# Reshaping a minibinder against an antitoxin domain

A tryptophan sits in the binding site of this target, an antitoxin Xre/MbcA/ParS-like toxin-binding domain-containing protein from Bacteroidota. It shares the site with several other hydrophobic side chains, a lysine and a glutamate.

Target sequence: MSKKFILEEPAIAYNILDDKDAYSLIYAIKKGIKYTFFEQLSKLGPFTSRDWSGFLHLSERSMQRYKKDGGIFGTVSSEKIVEITMLYKYGVSVFGEKQKFDSWLNIKNVALGGIKPKELLDTSFGIGLIKDELSNIEYGVLA

Starting minibinder, 78 residues: MEETLDIRFKGKDDRPYEIAKKLNRAFMSGPYVIELFLEKLGIPKDSEAYKLLDEAEDDFPKIEQAQIKILELLLDAQ

Folding the sequences together gives this model.
């Protein structure tokens, strides 16, 4: 009846992730991320569809199928989507500006063995190394 | 910057060794991290330190030279 408007717009999706506790995120991951929600999350960062294909270990053809069919990602892919998005938000918060963190992701980095940080995002171990480096910046330089 | 910049970190954070240590860590952490450190210290954006970083861009040898000069500027400001 009685419901008049939904308030869940794509732009509001950014705020949903800001306030989620671990159990809420686990539930969302197990339910699966819809492609349309992924598409909104992916606009937060500088990553191309080819980058995301590598992060999720899905072919670009599979990604196009999710887009065409409005599909729901499986749990493993949904976990990666959420994990990388949360990491990106953390990195922006440490750097204070999106453009600074985006550049940092794309420039070879001595602290990470001379590679671009974004190249580490295709494994959980690599994501952990980036988390560690962001923590080192936040607490070892900026605190 | 001609006035003495009063970097008021209580305890040991104001000492020359701690400034040098954090600046070196910032240098090793990749692009823009030195800039973040200068922002934390309250260094004016029109200062010579920021100009040196702008000129170096993402050229690692130039950033290294800028870091050395920036350290001198920060220690002179005490």
């Amino acid at each position: 009846m009685s419901k008049k408007f939904i308030l869940e717009e794509p732009a509001i999706a950014y705020n949903i992730l800001d306030d989620k506790d671990a159990y809420s995120l686990i539930y969302a991951i197990k339910k699966g991320i819809k492609y349309t929600f992924f598409e909104q999350l992916s606009k937060l960062g500088p990553f191309t569809s080819r980058d995301w294909s590598g992060f999720l270990h899905l072919s670009e053809r599979s990604m196009q199928r999710y887009k065409k069919d409005g599909g729901i990602f499986g749990t493993v892919s949904s976990e990666k989507i959420v994990e990388i998005t949360m990491l990106y938000k953390y990195g922006v918060s440490v750097f204070g500006e999106k453009q600074k963190f985006d550049s940092w992701l794309n420039i070879k980095n001595v602290a990470l063995g001379g590679i671009k940080p974004k190249e580490l995002l295709d494994t959980s171990f690599g994501i952990g190394l980036i988390k560690d480096e962001l923590s080192n910046i936040e607490y070892g330089v900026l605190a | 910057m001609e006035e003495t910049l009063d970097i008021r970190f209580k305890g040991k954070d104001d000492r020359p060794y701690e400034i040098a240590k954090k600046l070196n860590r910032a240098f090793m952490s990749g692009p823009y991290v030195i800039e973040l450190f200068l922002e934390k210290l309250g260094i004016p954006k029109d200062s010579e330190a920021y100009k040196l970083l702008d000129e170096a861009e993402d050229d690692f040898p130039k950033i290294e030279q800028a870091q050395i000069k920036i350290l001198e500027l920060l220690l002179d400001a005490q």

Every structure and every effect on binding described here was computed rather than measured. Each mutant was built on the baseline, the best design up to that point, and replaced it only if predicted to be better.

## 1. Gly30Trp

Gly30, in a binder loop, only grazed the target's Trp104 and Asn109. With tryptophan there, computed binding went down sharply. No reliable pose emerged, suggesting that this turn lacked room for a large ring or needed glycine's flexibility.

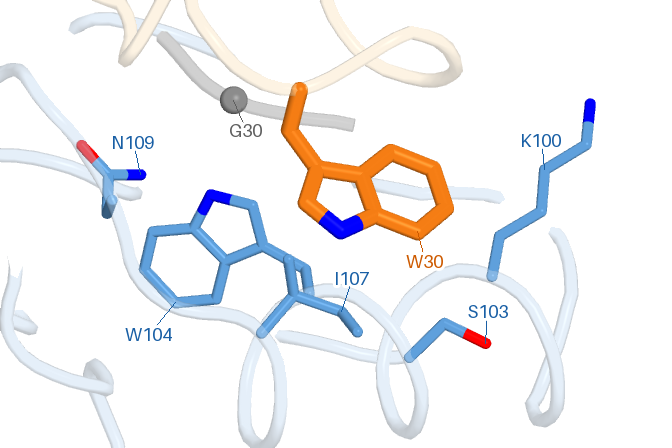
Gly30Trp, with the old residue in gray, the new in orange, and target residues including Trp104 and Asn109 in blue. Dashes in these pictures mark polar contacts in a single prediction; only those that persist from model to model count as bonds in the text.

## 2. Lys22Ile

In the binder's second helix, Lys22 hydrogen-bonded to the backbone of target Ala143. The isoleucine mutant came out behind in the prediction and could not be placed with confidence. Its side chain cannot donate a hydrogen bond, which may explain the loss.

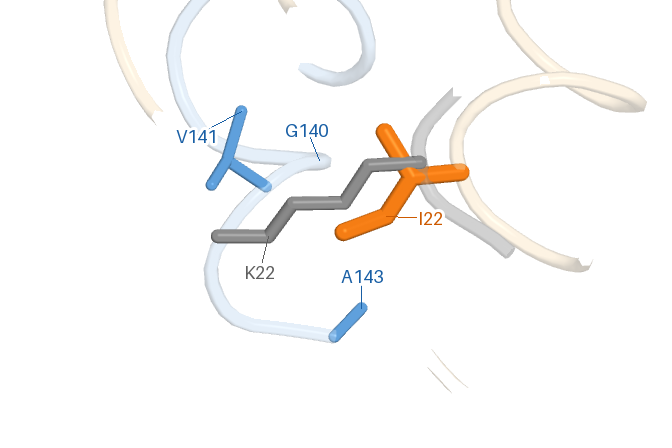
Lys22Ile beside target Gly140, Val141 and Ala143.

## 3. Ala26Tyr + Ser29Tyr

Binder Ala26 rested against target Val141. Binder Ser29 touched the target's Ile137 and hydrogen-bonded to Glu133 and, through its own backbone, to Trp104 and Asn109. The modelled interface deteriorated severely, leaving the pose uncertain. Crowding seems likely, though neither tyrosine could be blamed individually.

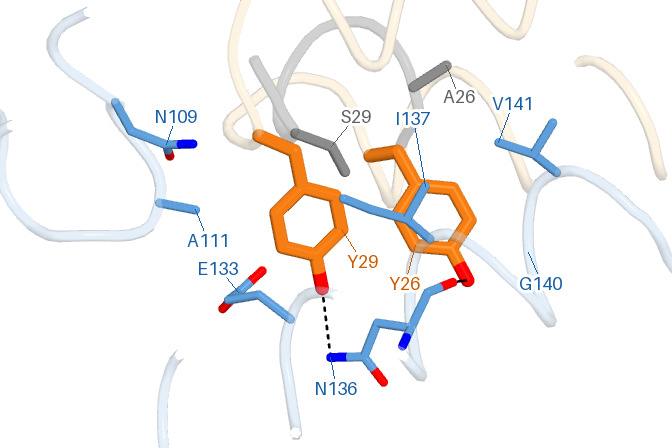
Ala26Tyr + Ser29Tyr among target residues including Asn109, Glu133, Ile137 and Val141.

## 4. Pro31Trp

Pro31, early in the binder's third helix, lay against target Trp104 and Ile107. Tryptophan was predicted to diminish binding. It found no lasting contact, while binder Tyr32 lost target Phe95 and Lys100, and binder Glu35 lost its salt bridge to Lys100. The bulky ring may have displaced the helix.

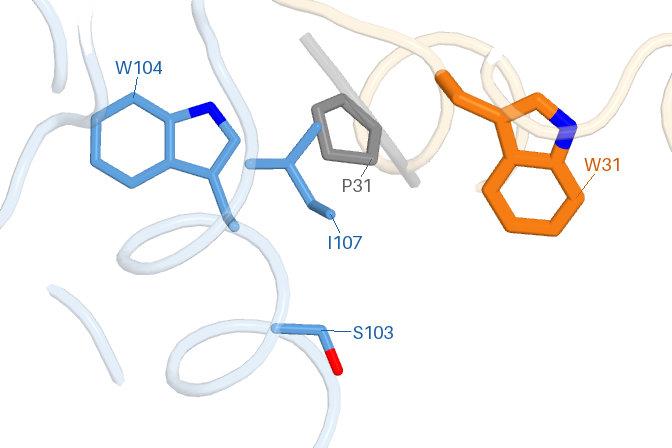
Pro31Trp with target Ser103, Trp104 and Ile107.

## 5. Glu39Pro

Binder Glu39 formed a salt bridge with target Lys100. Computed binding went down with proline. The bridge vanished, as did contacts from the binder's second helix to target Gly140, Val141 and Ala143. Besides removing the charge, proline probably distorted the third helix.

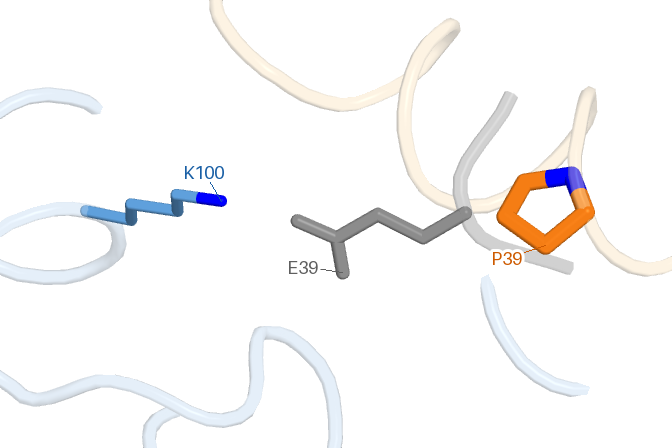
Glu39Pro and target Lys100.

## 6. Ile7Gln

Ile7, in the binder's first helix, had no persistent contact with the target. The modelled interface improved, and Ile7Gln joined the baseline.

Glutamine did not engage the target either. Elsewhere, binder Arg25 gained target Asn136, and binder Tyr32 left target Phe95 and Lys100 to replace binder Pro31 against target Ile107. These shifts do not clearly explain the gain.

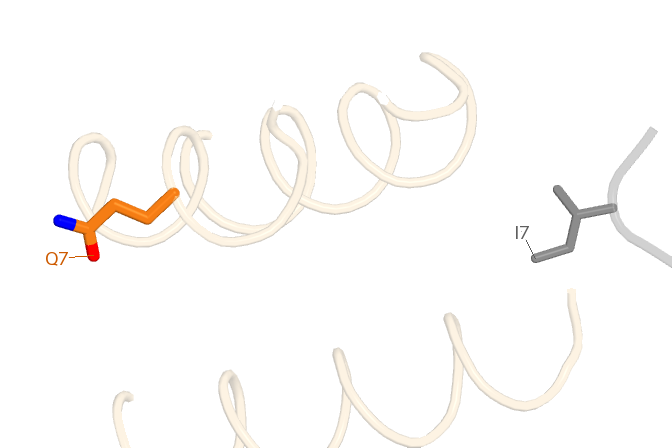
Ile7Gln, with the old binder overlaid on the new pose and no target residue near enough to draw.

## 7. Asp14Glu + Leu52Ile

Neither Asp14, in the binder's second helix, nor Leu52, in its fourth, consistently touched the target. The double mutant came out ahead in the prediction and became the baseline.

Both positions stayed out of contact. Binder Arg25 lost target Asn136, but binder Ser29 added side-chain hydrogen bonds to target Trp104 and Asn109. A subtle repositioning may have seated the serine better, although which mutation mattered is unknown.

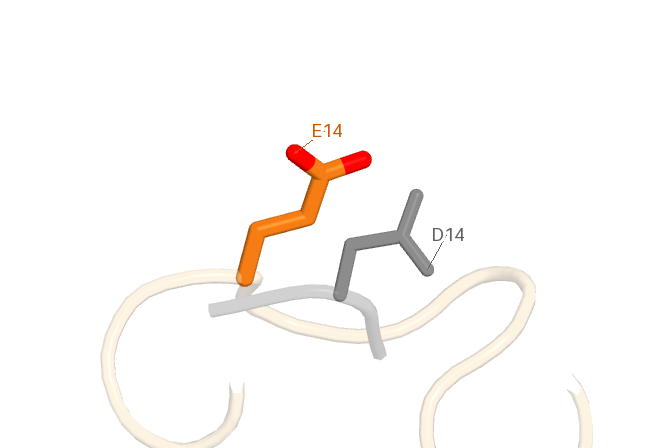
Asp14Glu, with no target residue close enough to show.

## 8. Met28Ala

Binder Met28 leaned on target Val110 and shared a backbone-to-backbone hydrogen bond with Ala111. Trimming it to alanine was predicted to diminish binding. The backbone bond survived but the Val110 contact did not, implying that methionine's hydrophobic reach was useful.

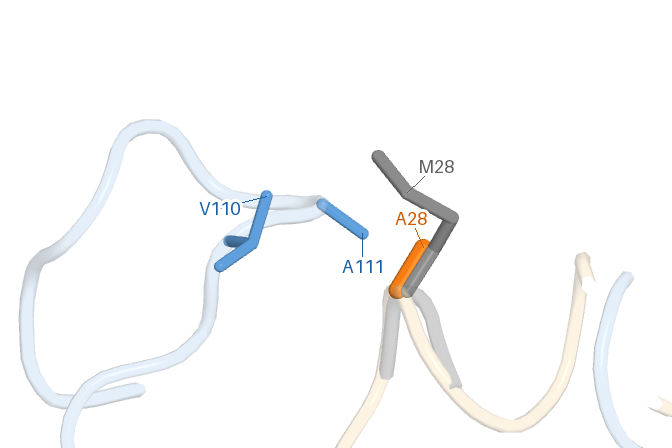
Met28Ala beside target Val110 and Ala111.

## 9. Phe37Trp

Phe37, in the binder's third helix, touched target Val141. With tryptophan, the modelled interface deteriorated markedly. The new ring still met Val141, but binder Val33 no longer did, and binder Ser29 lost its added hydrogen bonds. The larger ring may have pried the surfaces apart.

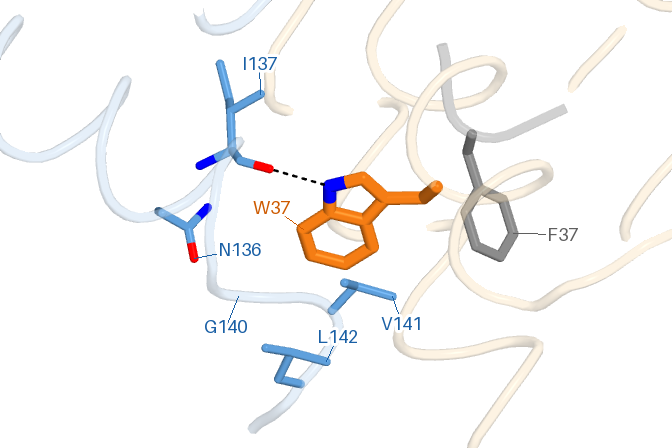
Phe37Trp near target residues including Ile137, Val141 and Leu142.

## 10. Ala26Phe

Binder Ala26 presented just a methyl group to target Val141. Computed binding went down steeply with phenylalanine, and no trustworthy pose remained. Like the earlier mutant carrying tyrosine here, this suggested a space too tight for a ring.

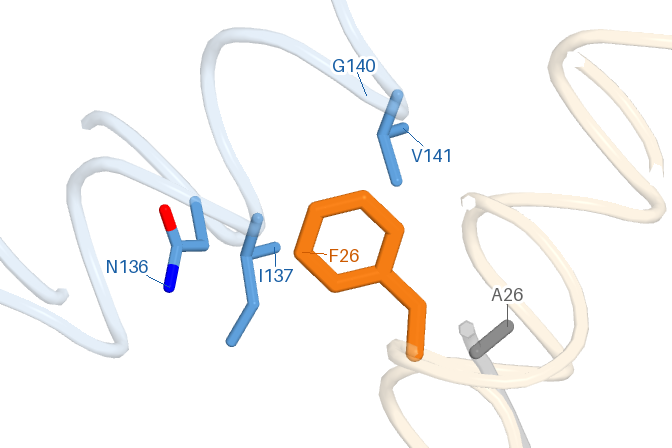
Ala26Phe with target Asn136, Ile137, Gly140 and Val141.

## 11. Val33Ile

Binder Val33 nestled among target Phe95, Ile137 and Val141. The isoleucine mutant came out far behind in the prediction. It kept those contacts and reached target Trp104, yet binder Ser29 lost its side-chain bonds to Trp104 and Asn109. In a snug pocket, one extra carbon may disturb neighbouring polar groups.

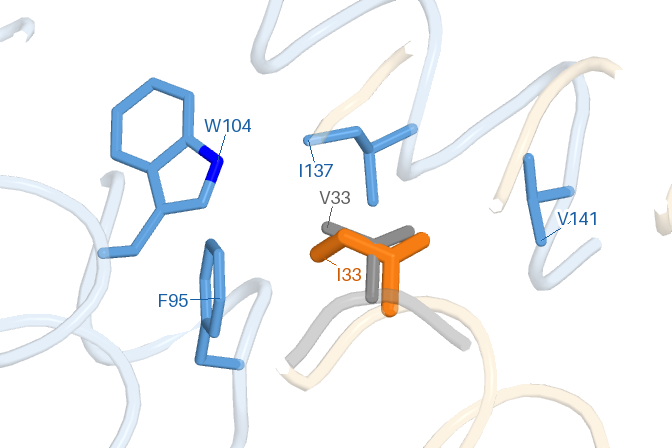
Val33Ile among target Phe95, Trp104, Ile137 and Val141.

## 12. Phe37Leu

Here leucine replaced the binder ring that lay against target Val141. The mutation was predicted to diminish binding greatly. Leucine retained that contact, but binder Pro31 and Tyr32 rearranged theirs, and Ser29 again lost its added bonds. With larger and smaller residues both disfavoured, phenylalanine's particular shape appeared to matter.

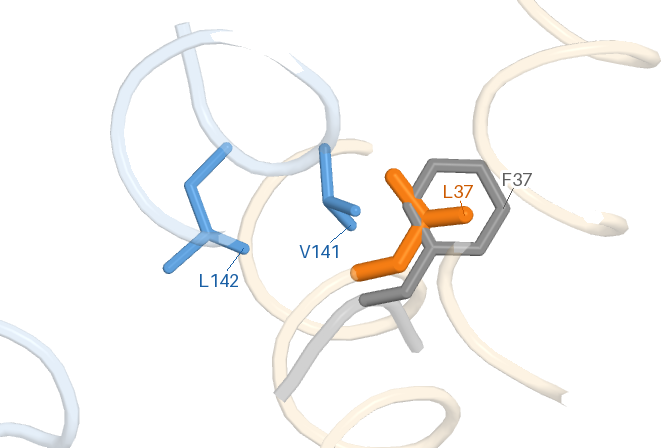
Phe37Leu beside target Val141 and Leu142.

## 13. Arg25Gln

In the baseline, binder Arg25 lay over target Gly140. Computed binding went down with glutamine. It kept Gly140, touched target Val141 and hydrogen-bonded to the backbone of target Asn136, but binder Ser29's added bonds disappeared. The new contacts apparently did not repay the loss of those bonds or of the positive charge.

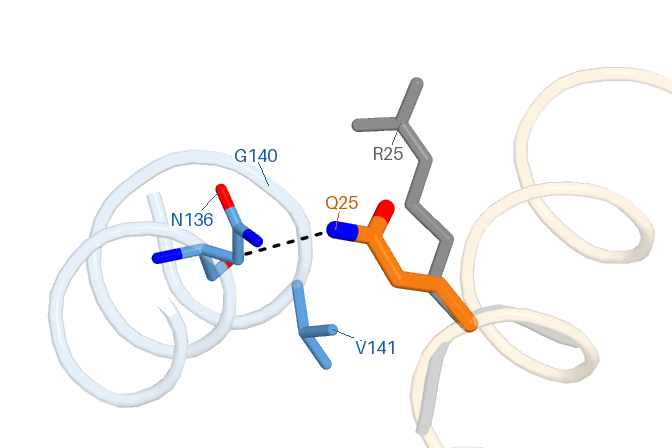
Arg25Gln with target Asn136, Gly140 and Val141.

## 14. Met28Ser

Serine replaced binder Met28, which contacted target Val110 and Ala111. The modelled interface deteriorated substantially. The backbone bond to Ala111 held, while the Val110 packing and binder Ser29's added bonds were lost. A short polar side chain is probably a poor partner for valine.

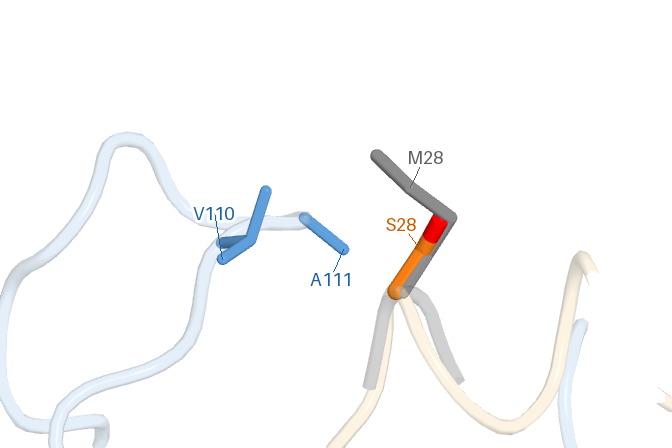
Met28Ser next to target Val110 and Ala111.

## 15. Met28Tyr

The same methionine, resting on target Val110 and bonded to Ala111, became tyrosine. In the prediction, this mutant came out far behind. Both contacts persisted, but binder Ser29's added bonds did not. Perhaps flexible methionine could cover Val110 without shifting the adjacent serine, whereas a rigid ring could not.

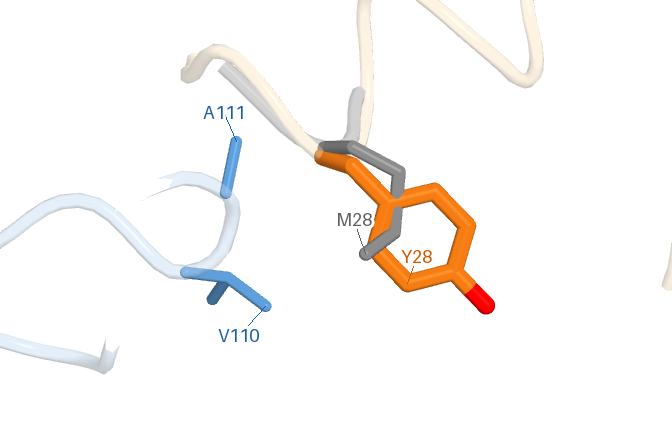
Met28Tyr alongside target Val110 and Ala111.

## 16. Tyr32Arg

Binder Tyr32 sat against target Ser103 and Ile107. Arginine was predicted to boost binding and was kept.

It contacted target Phe95, Lys100, Ser103 and Trp104, and hydrogen-bonded to Ser103. Binder Met28 also gained a backbone bond with target Val110, and binder Pro31 regained target Ile107. Arginine's long stem and polar tip likely suited this mixed surface, despite the nearby lysine's positive charge.

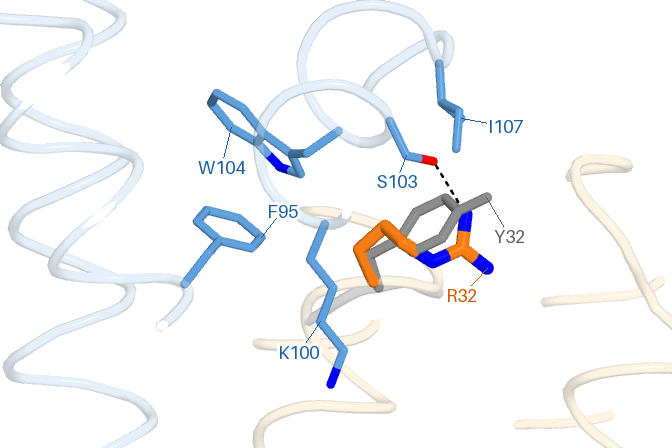
Tyr32Arg among target Phe95, Lys100, Ser103, Trp104 and Ile107.

## What this target wants

The best design carried Ile7Gln + Asp14Glu + Tyr32Arg + Leu52Ile. It came out far ahead of the start in the prediction, with a confidently modelled interface.

Final sequence: MEETLDQRFKGKDERPYEIAKKLNRAFMSGPRVIELFLEKLGIPKDSEAYKILDEAEDDFPKIEQAQIKILELLLDAQ

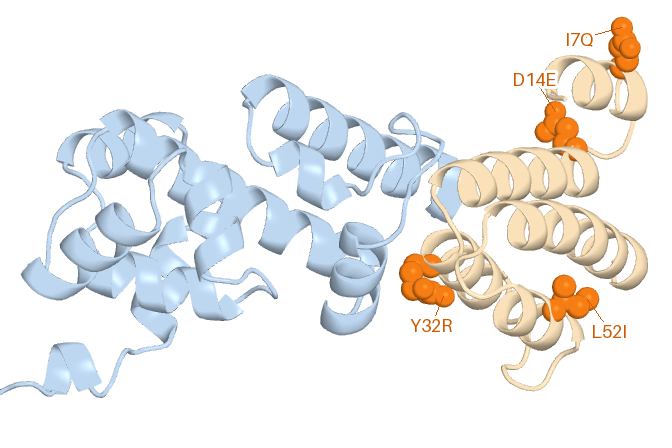
The final complex, with the target pale blue, the binder pale orange and the mutated side chains as orange spheres.

The predictions favour a compact turn beside target Trp104 and Asn109, formed by binder Ser29, Gly30 and Pro31. Every mutant that lost Ser29's side-chain bonds to these residues fell behind, even when it gained other contacts. Those bonds first appeared after mutations outside the interface, so such positions deserve attention too.

The models also favour closely sized hydrophobic residues on the binder: Met28 against target Val110, Val33 among target Phe95, Ile137 and Val141, and small Ala26 and aromatic Phe37 against Val141. Around these, they prefer long charged side chains: Lys22 for the backbone of target Ala143, Arg32 for target Ser103 and its neighbours, Glu39 for target Lys100, and Arg25, which formed a salt bridge with target Glu133 in the final model.

The predictions argue against bulky rings in the turn or at binder position 26, proline in the middle of the third helix, a short or aromatic replacement for Met28, and even modest resizing of Val33 or Phe37.